# Side-chain substitutions in a minibinder against a DUF192 protein

The target was a DUF192 domain-containing protein from Halobacteria.

Target sequence: MYPLDDTPFVHVEHRRNGTARTLASDVEVADGFLSKSLGLMFRRKIRDDYGLVFEFDSPDRRSLHMMFVPFPIDALWLVGEEVTKKKRLRGWVGIGFGLADRIVELPAGAADDVERGDTVRLVE

The binder had 68 residues, arranged as a short strand, a loop and two helices.

Starting sequence: GVFQFPGAHDTEEQEDELEPYVAKIAKKMQKIKIENNITSAKGWADLALYFADELKKLVREFLAEQAQ

Backbone model:
């Protein structure tokens, strides 16, 4: 019944015009109140292949801040799998707002080729 | 972190104008953390949520000033 190796491996995939690429292969999902409140706060750095994903029950205007995050990031706001906004957020002081039911935070540079309207999703 | 903020019409330029206010709030948060010896994850999450509300107040004041 159960597979012997049942630990799912999740990565963030970007698709545009039929072409796909991996944006992050070391993914953490923040779907609880505490993990969403903290986000990346107090981390010294993140790996080049890391992604933090915030999950919400429904699309709404979602706000991000970079207080106590000492490095820049690429942030993606998603409704379903569609990118509604991308912004490079400065360490310590960055702030951004966008419509989302899912937010993806990536190392700065990881989303350079991502544009509004592209598909971004979590895959196994 | 993530916080809730209703009602802003945001270009990235308008968002970037808020950066000094984010810095100001972060300094207040650090002072309170030190003064109250807050070291737990729950304590930090509670503090972050409190200051997300303070940030909302400052942004509302900023937008109100621009409407005059």
């Amino acid at each position: 019944m159960y597979p012997l190796d049942d630990t799912p491996f999740v990565h963030v995939e970007h698709r545009r015009n039929g072409t796909a690429r991996t944006l992050a292969s070391d993914v953490e999902v923040a779907d609880g109140f505490l993990s969403k409140s903290l986000g990346l706060m107090f981390r010294r750095k993140i790996r080049d292949d890391y992604g933090l994903v915030f999950e919400f029950d429904s699309p709404d205007r979602r706000s991000l801040h970079m207080m106590f995050v000492p490095f820049p990031i690429d942030a993606l706001w998603l409704v379903g799998e569609e990118v509604t906004k991308k912004k490079r957020l400065r360490g310590w002081v960055g702030i951004g707002f966008g419509l989302a039911d899912r937010i993806v935070e990536l190392p700065a540079g990881a989303a350079d080729d991502v544009e509004r309207g592209d598909t971004v999703r979590l895959v196994e | 972190g993530v916080f809730q903020f209703p009602g802003a019409h945001d270009t990235e330029e308008q968002e970037d104008e808020l950066e000094p206010y984010v810095a100001k709030i972060a300094k207040k948060m650090q002072k309170i953390k030190i003064e109250n010896n807050i070291t737990s994850a729950k304590g930090w999450a509670d503090l972050a949520l409190y200051f997300a509300d303070e940030l909302k107040k400052l942004v509302r004041e900023f937008l109100a000033e621009q409407a005059q």

The site on the target combined a strand bearing Ser63 and His65, a nonpolar surface including Phe42, Met67, Phe68, Ile95 and Phe97, and the basic residues Arg61, Lys85, Lys87 and Arg90.

All structures were computed, and outcomes came from comparing modelled interfaces rather than from measurement. Each candidate was compared with the best design so far, called the reference.

## Phe3 to Met

Changing Phe3 to Met gave a worse predicted binder. In the binder's strand, Phe3 had formed a backbone hydrogen bond with target Ser63 and nestled against Leu64, His65, Ile95 and Phe97. The methionine variant could not be placed reliably, suggesting that a flexible chain was a poor substitute for the flat ring.

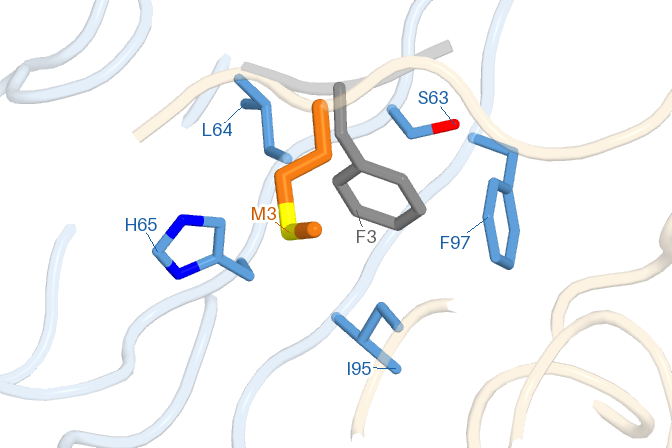
Binder Phe3 (gray) to Met (orange), with target Ser63, Leu64, His65, Ile95 and Phe97 in blue. Here and below, any dashes link polar atoms that lie close in one sampled model; the description keeps to bonds found in a majority of the models.

## Glu19 to Phe

The Glu19 to Phe variant was predicted to have lower affinity. Glu19, in the binder's first helix, had formed a salt bridge with target Arg90 and touched Val93. No dependable pose emerged for the candidate, plausibly because phenylalanine could not replace the charge pairing.

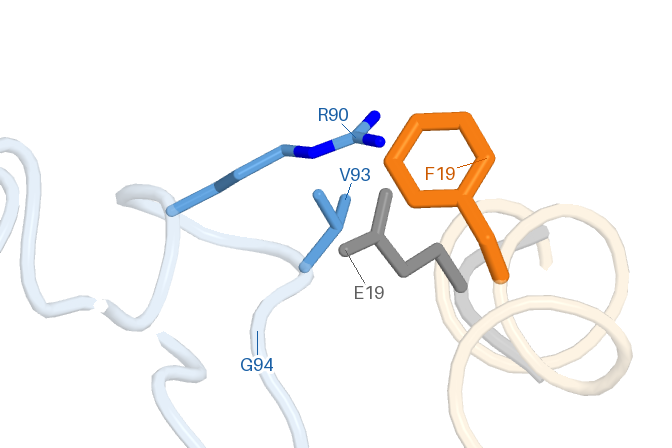
Glu19 to Phe, beside target Arg90, Val93 and Gly94.

## Leu55 to Met

With Leu55 changed to Met, the candidate was expected to bind about as tightly as the reference. This second-helix side chain exchanged contact with target Ile95 for Met67. One nonpolar contact apparently served as well as another, and the reference was retained.

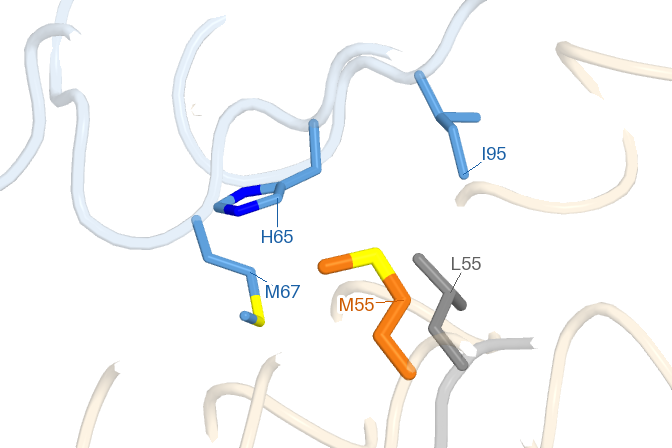
Leu55 to Met, near target His65, Met67 and Ile95.

## Asp10 to Glu and Glu19 to Asp

For the candidate combining Asp10 to Glu with Glu19 to Asp, predicted affinity declined. Asp10 in the binder's loop had paired with target Arg61, and binder Glu19 with target Arg90. The mutations preserved charge but altered reach, and the binding arrangement became uncertain. Salt-bridge geometry may have suffered, although neither mutation was tested alone.

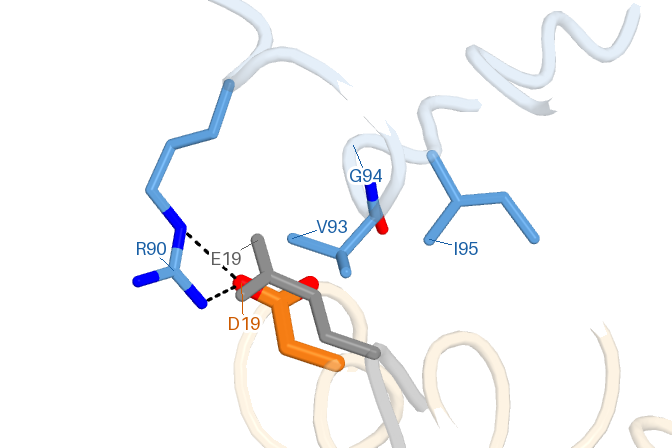
Glu19 to Asp, with target Arg90, Val93, Gly94 and Ile95.

## Ile25 to Leu

Introduced into the reference, Ile25 to Leu produced a large gain in predicted binding. Isoleucine in the first helix had rested against target Met67, whereas leucine only grazed it. Among other shifts, binder Met29 gained contact with that methionine and binder Val22 lost it.

These contacts did not readily explain the size of the gain. Leucine generally suits helices better than β-branched isoleucine, which may have helped. The candidate became the reference.

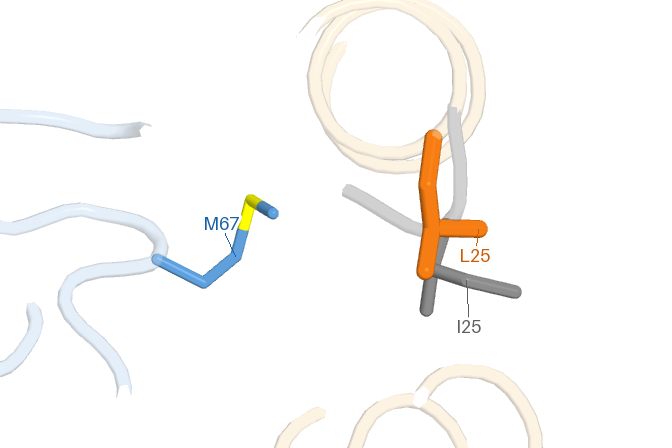
Ile25 to Leu, next to target Met67.

## Phe51 to Lys

Changing Phe51 to Lys gave a far worse predicted binder. In the reference, this second-helix ring lay against target His65 and Met67. The lysine variant had no reliable placement, consistent with the cost of burying a charge against a largely nonpolar surface.

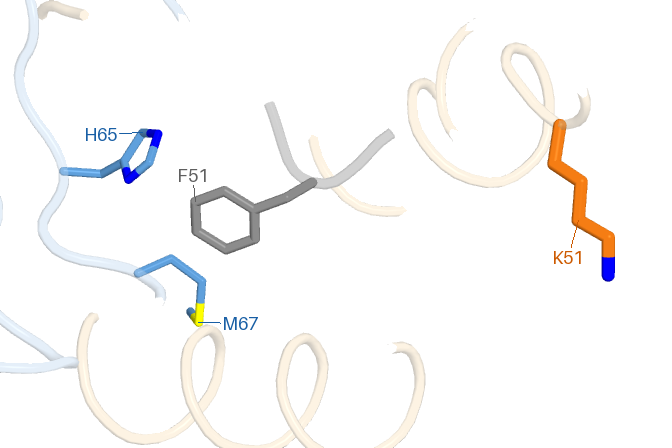
Phe51 to Lys, overlaid on the earlier design's pose, with target His65 and Met67.

## Phe3 to Tyr

The Phe3 to Tyr mutation was computed to lower affinity. Tyrosine kept contact with target His65 but lost the backbone hydrogen bond to Ser63 and the packing against Leu64, Ile95 and Phe97. The added hydroxyl probably fitted poorly in this space, disturbing the binder's strand.

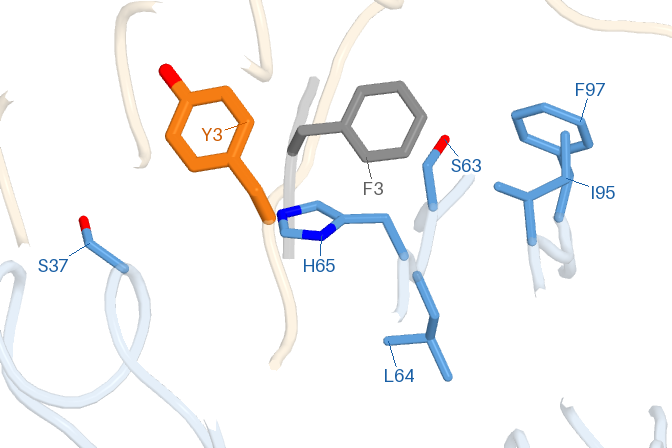
Phe3 to Tyr, among target Ser37, Ser63, Leu64, His65, Ile95 and Phe97.

## Ala26 to Phe and Phe51 to Trp

The candidate carrying Ala26 to Phe and Phe51 to Trp was expected to bind far more weakly than the reference. Position 26, in the first helix, left target Met67 for Trp92 and Val93. Position 51 kept target Met67 but traded His65 for Phe68 and Trp92.

Elsewhere, salt bridges from binder Asp10 to target Arg61 and from binder Asp16 to target Lys87 disappeared, although binder Glu19 picked up that lysine. The combined bulk may have shifted the binder, but the effects of the mutations could not be separated.

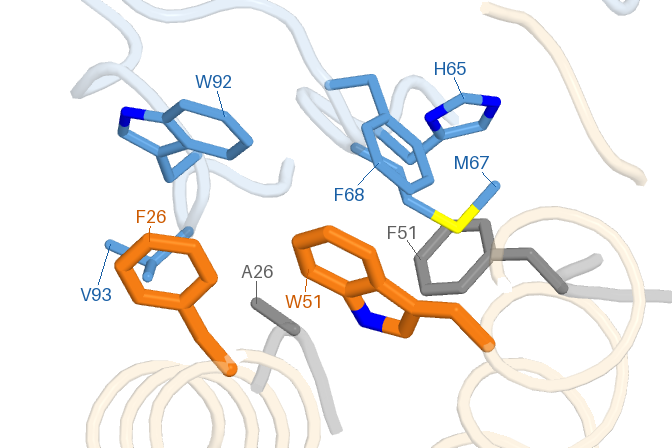
Ala26 to Phe and Phe51 to Trp, with target His65, Met67, Phe68, Trp92 and Val93.

## Asp10 to Val

For the Asp10 to Val variant, predicted affinity improved greatly. The loop residue gave up its salt bridge with target Arg61 while staying against Phe97. A nonpolar neighbor may have suited that ring better than a carboxylate, which is costly to strip of water. Val10 was carried forward.

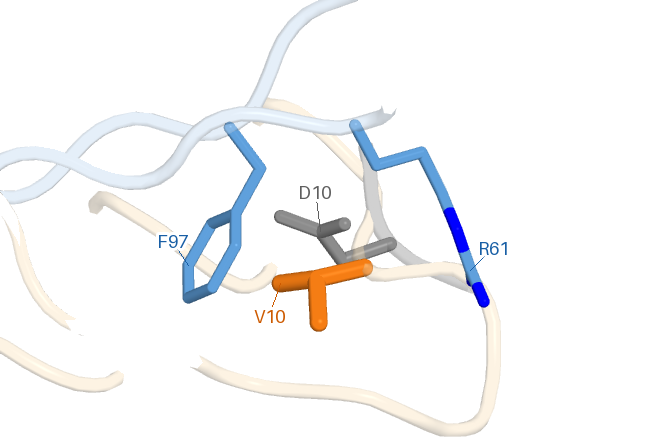
Asp10 to Val, beside target Arg61 and Phe97.

## Leu55 to Ala

In the new reference, Leu55 to Ala produced essentially no change in predicted binding. Leucine had touched target His65 and Ile95, while alanine made no persistent contact. That packing apparently contributed little, and the mutation was not adopted.

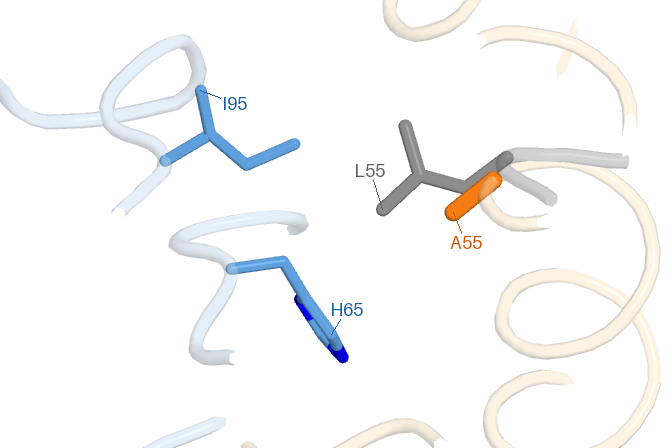
Leu55 to Ala, near target His65 and Ile95.

## Glu15 to Trp

Changing Glu15 to Trp gave a much poorer binder in the prediction. From the first helix, Glu15 had formed salt bridges with target Lys85 and Lys87, lain against Gly96 and Phe97, and hydrogen-bonded to the Phe97 backbone. Bulky, uncharged tryptophan could not reproduce that polar network, a likely reason why no convincing pose was found.

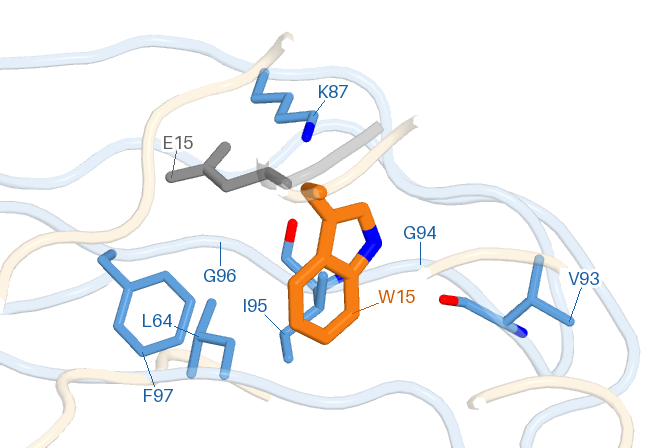
Glu15 to Trp, overlaid on the earlier design's pose, with target residues including Lys87, Ile95, Gly96 and Phe97.

## Phe5 to His

The Phe5 to His variant was predicted to roughly preserve affinity. This loop residue moved from target Phe97 to Arg61, while binder Pro6 took up contact with the vacated ring. The exchange seemed to balance out, and the reference stood.

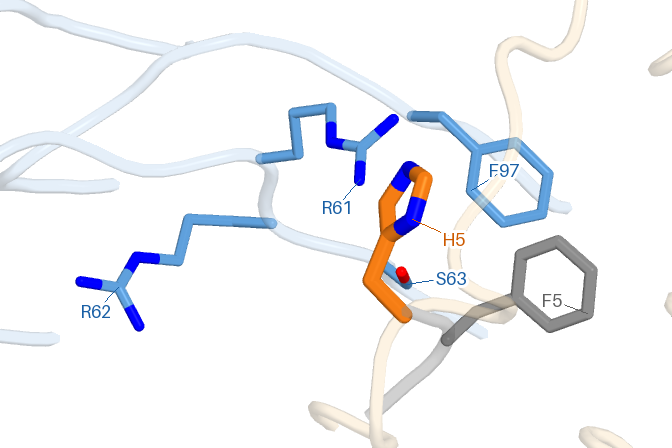
Phe5 to His, with target Arg61, Arg62, Ser63 and Phe97.

## Phe5 to Val and Trp44 to Leu

With Phe5 to Val and Trp44 to Leu together, the candidate was expected to bind more tightly. Binder Val5 only brushed target Phe97, while Leu44 in the binder's second helix kept tryptophan's contact with target Phe42. Binder Gln30 also gained contact with target Phe68. Large rings appeared dispensable at these positions, but neither mutation could be credited alone. Both were carried forward.

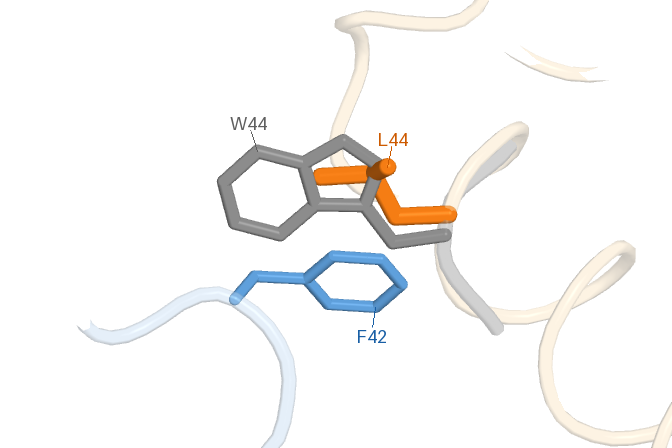
Trp44 to Leu, next to target Phe42.

## Phe3 to Lys and Glu15 to Leu

For the candidate pairing Phe3 to Lys with Glu15 to Leu, predicted affinity fell sharply, and the complex could not be modelled with confidence. Lysine brought charge to the position near target Leu64 and Ile95, while leucine removed the carboxylate facing target Lys85 and Lys87. Either could have been harmful, given the earlier losses at both positions.

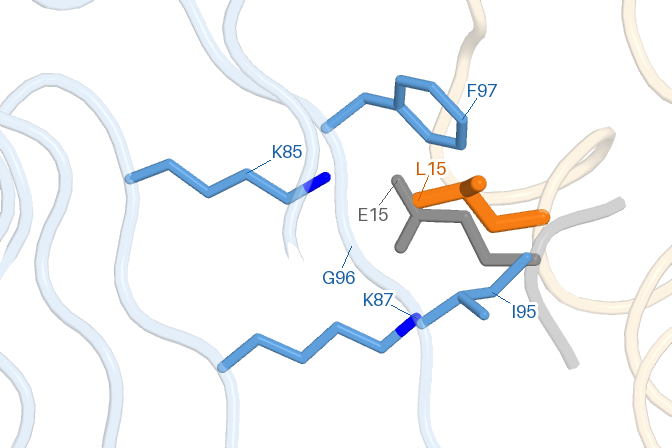
Glu15 to Leu, with target Lys85, Lys87, Ile95, Gly96 and Phe97.

## Phe51 to Ile

Introduced into the reference, Phe51 to Ile produced a gain in predicted binding. Isoleucine kept target Met67 and exchanged His65 for Phe68. Binder Leu25, Leu47 and Ala48 gained packing against target Met67, Phe42 and Leu38, respectively, although binder Leu55 lost target Ile95.

A smaller nonpolar residue may have let the second helix settle closer, without the charge of lysine or the bulk of tryptophan. This candidate became the reference.

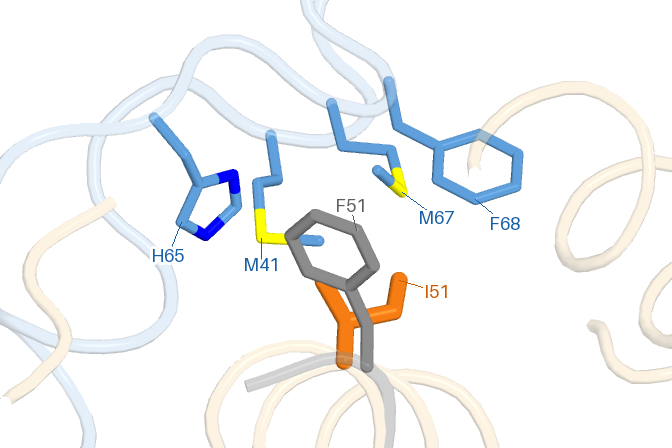
Phe51 to Ile, among target Met41, His65, Met67 and Phe68.

## Leu55 to Phe

Changing Leu55 to Phe made no appreciable difference to predicted binding. The ring reached target Met67 and Ile95 as well as His65, while binder Asp16 lost its salt bridge with target Lys87. The broader contact brought no evident advantage, and Leu55 stayed.

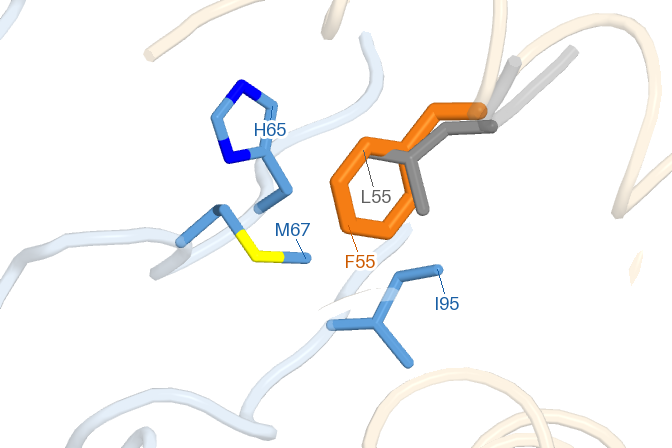
Leu55 to Phe, beside target His65, Met67 and Ile95.

## Leu55 to Val

The Leu55 to Val variant was computed to have about the same affinity as the reference. Valine touched target His65 as leucine had, and binder Gln4 gained hydrogen bonds to target Asp60 and the Arg61 backbone. Position 55 again seemed indifferent to side-chain size, and the reference was kept.

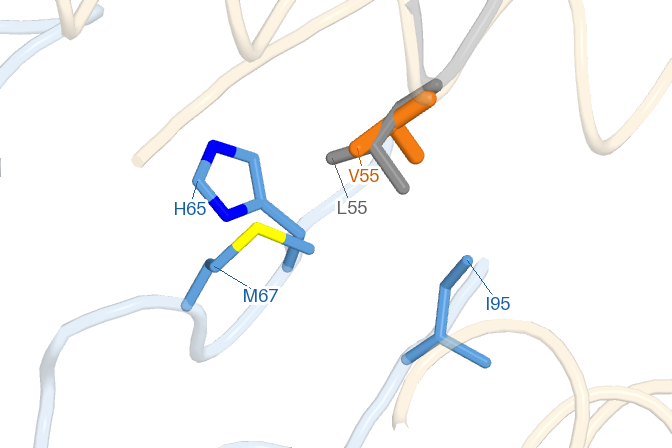
Leu55 to Val, with target His65, Met67 and Ile95.

## The resulting design

The best design combined Phe5 to Val, Asp10 to Val, Ile25 to Leu, Trp44 to Leu and Phe51 to Ile. It was predicted to bind far better than the starting design, with a confidently modelled interface.

Final sequence: GVFQVPGAHVTEEQEDELEPYVAKLAKKMQKIKIENNITSAKGLADLALYIADELKKLVREFLAEQAQ

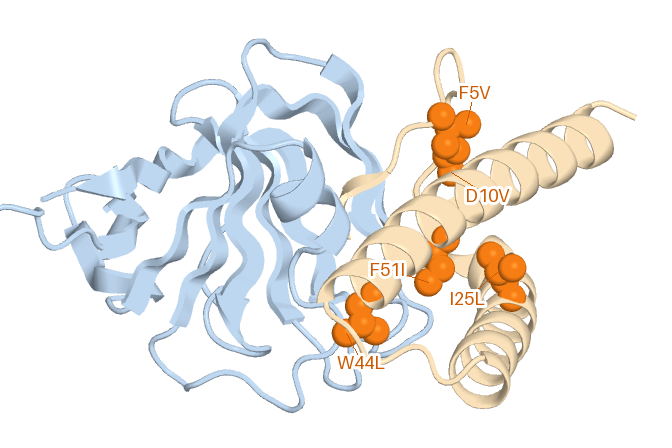
The whole final complex, with the target pale blue, the binder pale orange and side chains that differ from the start as orange spheres.

## What this target wanted from a binder

The predictions favored a binder strand paired with target Ser63 and His65, with phenylalanine at binder position 3. They also favored glutamate at position 15, facing target Lys85 and Lys87, and at position 19, facing target Arg90.

Elsewhere they preferred medium or small aliphatic residues: valine at 10 against target Phe97, leucine at 25 against target Met67, and isoleucine at 51 against target Met67 and Phe68. Valine at 5 and leucine at 44 were supported only as a pair. Position 55 tolerated every nonpolar residue tried.

The predictions argued against replacing binder Phe3, even with tyrosine, putting aromatic residues at 15 or 19, placing lysine at 51, or enlarging 26 and 51 together. Lengthening the acid at 10 while shortening the one at 19 was also disfavored. Overall, they rewarded the fit of each side chain more than its size or the breadth of its contacts.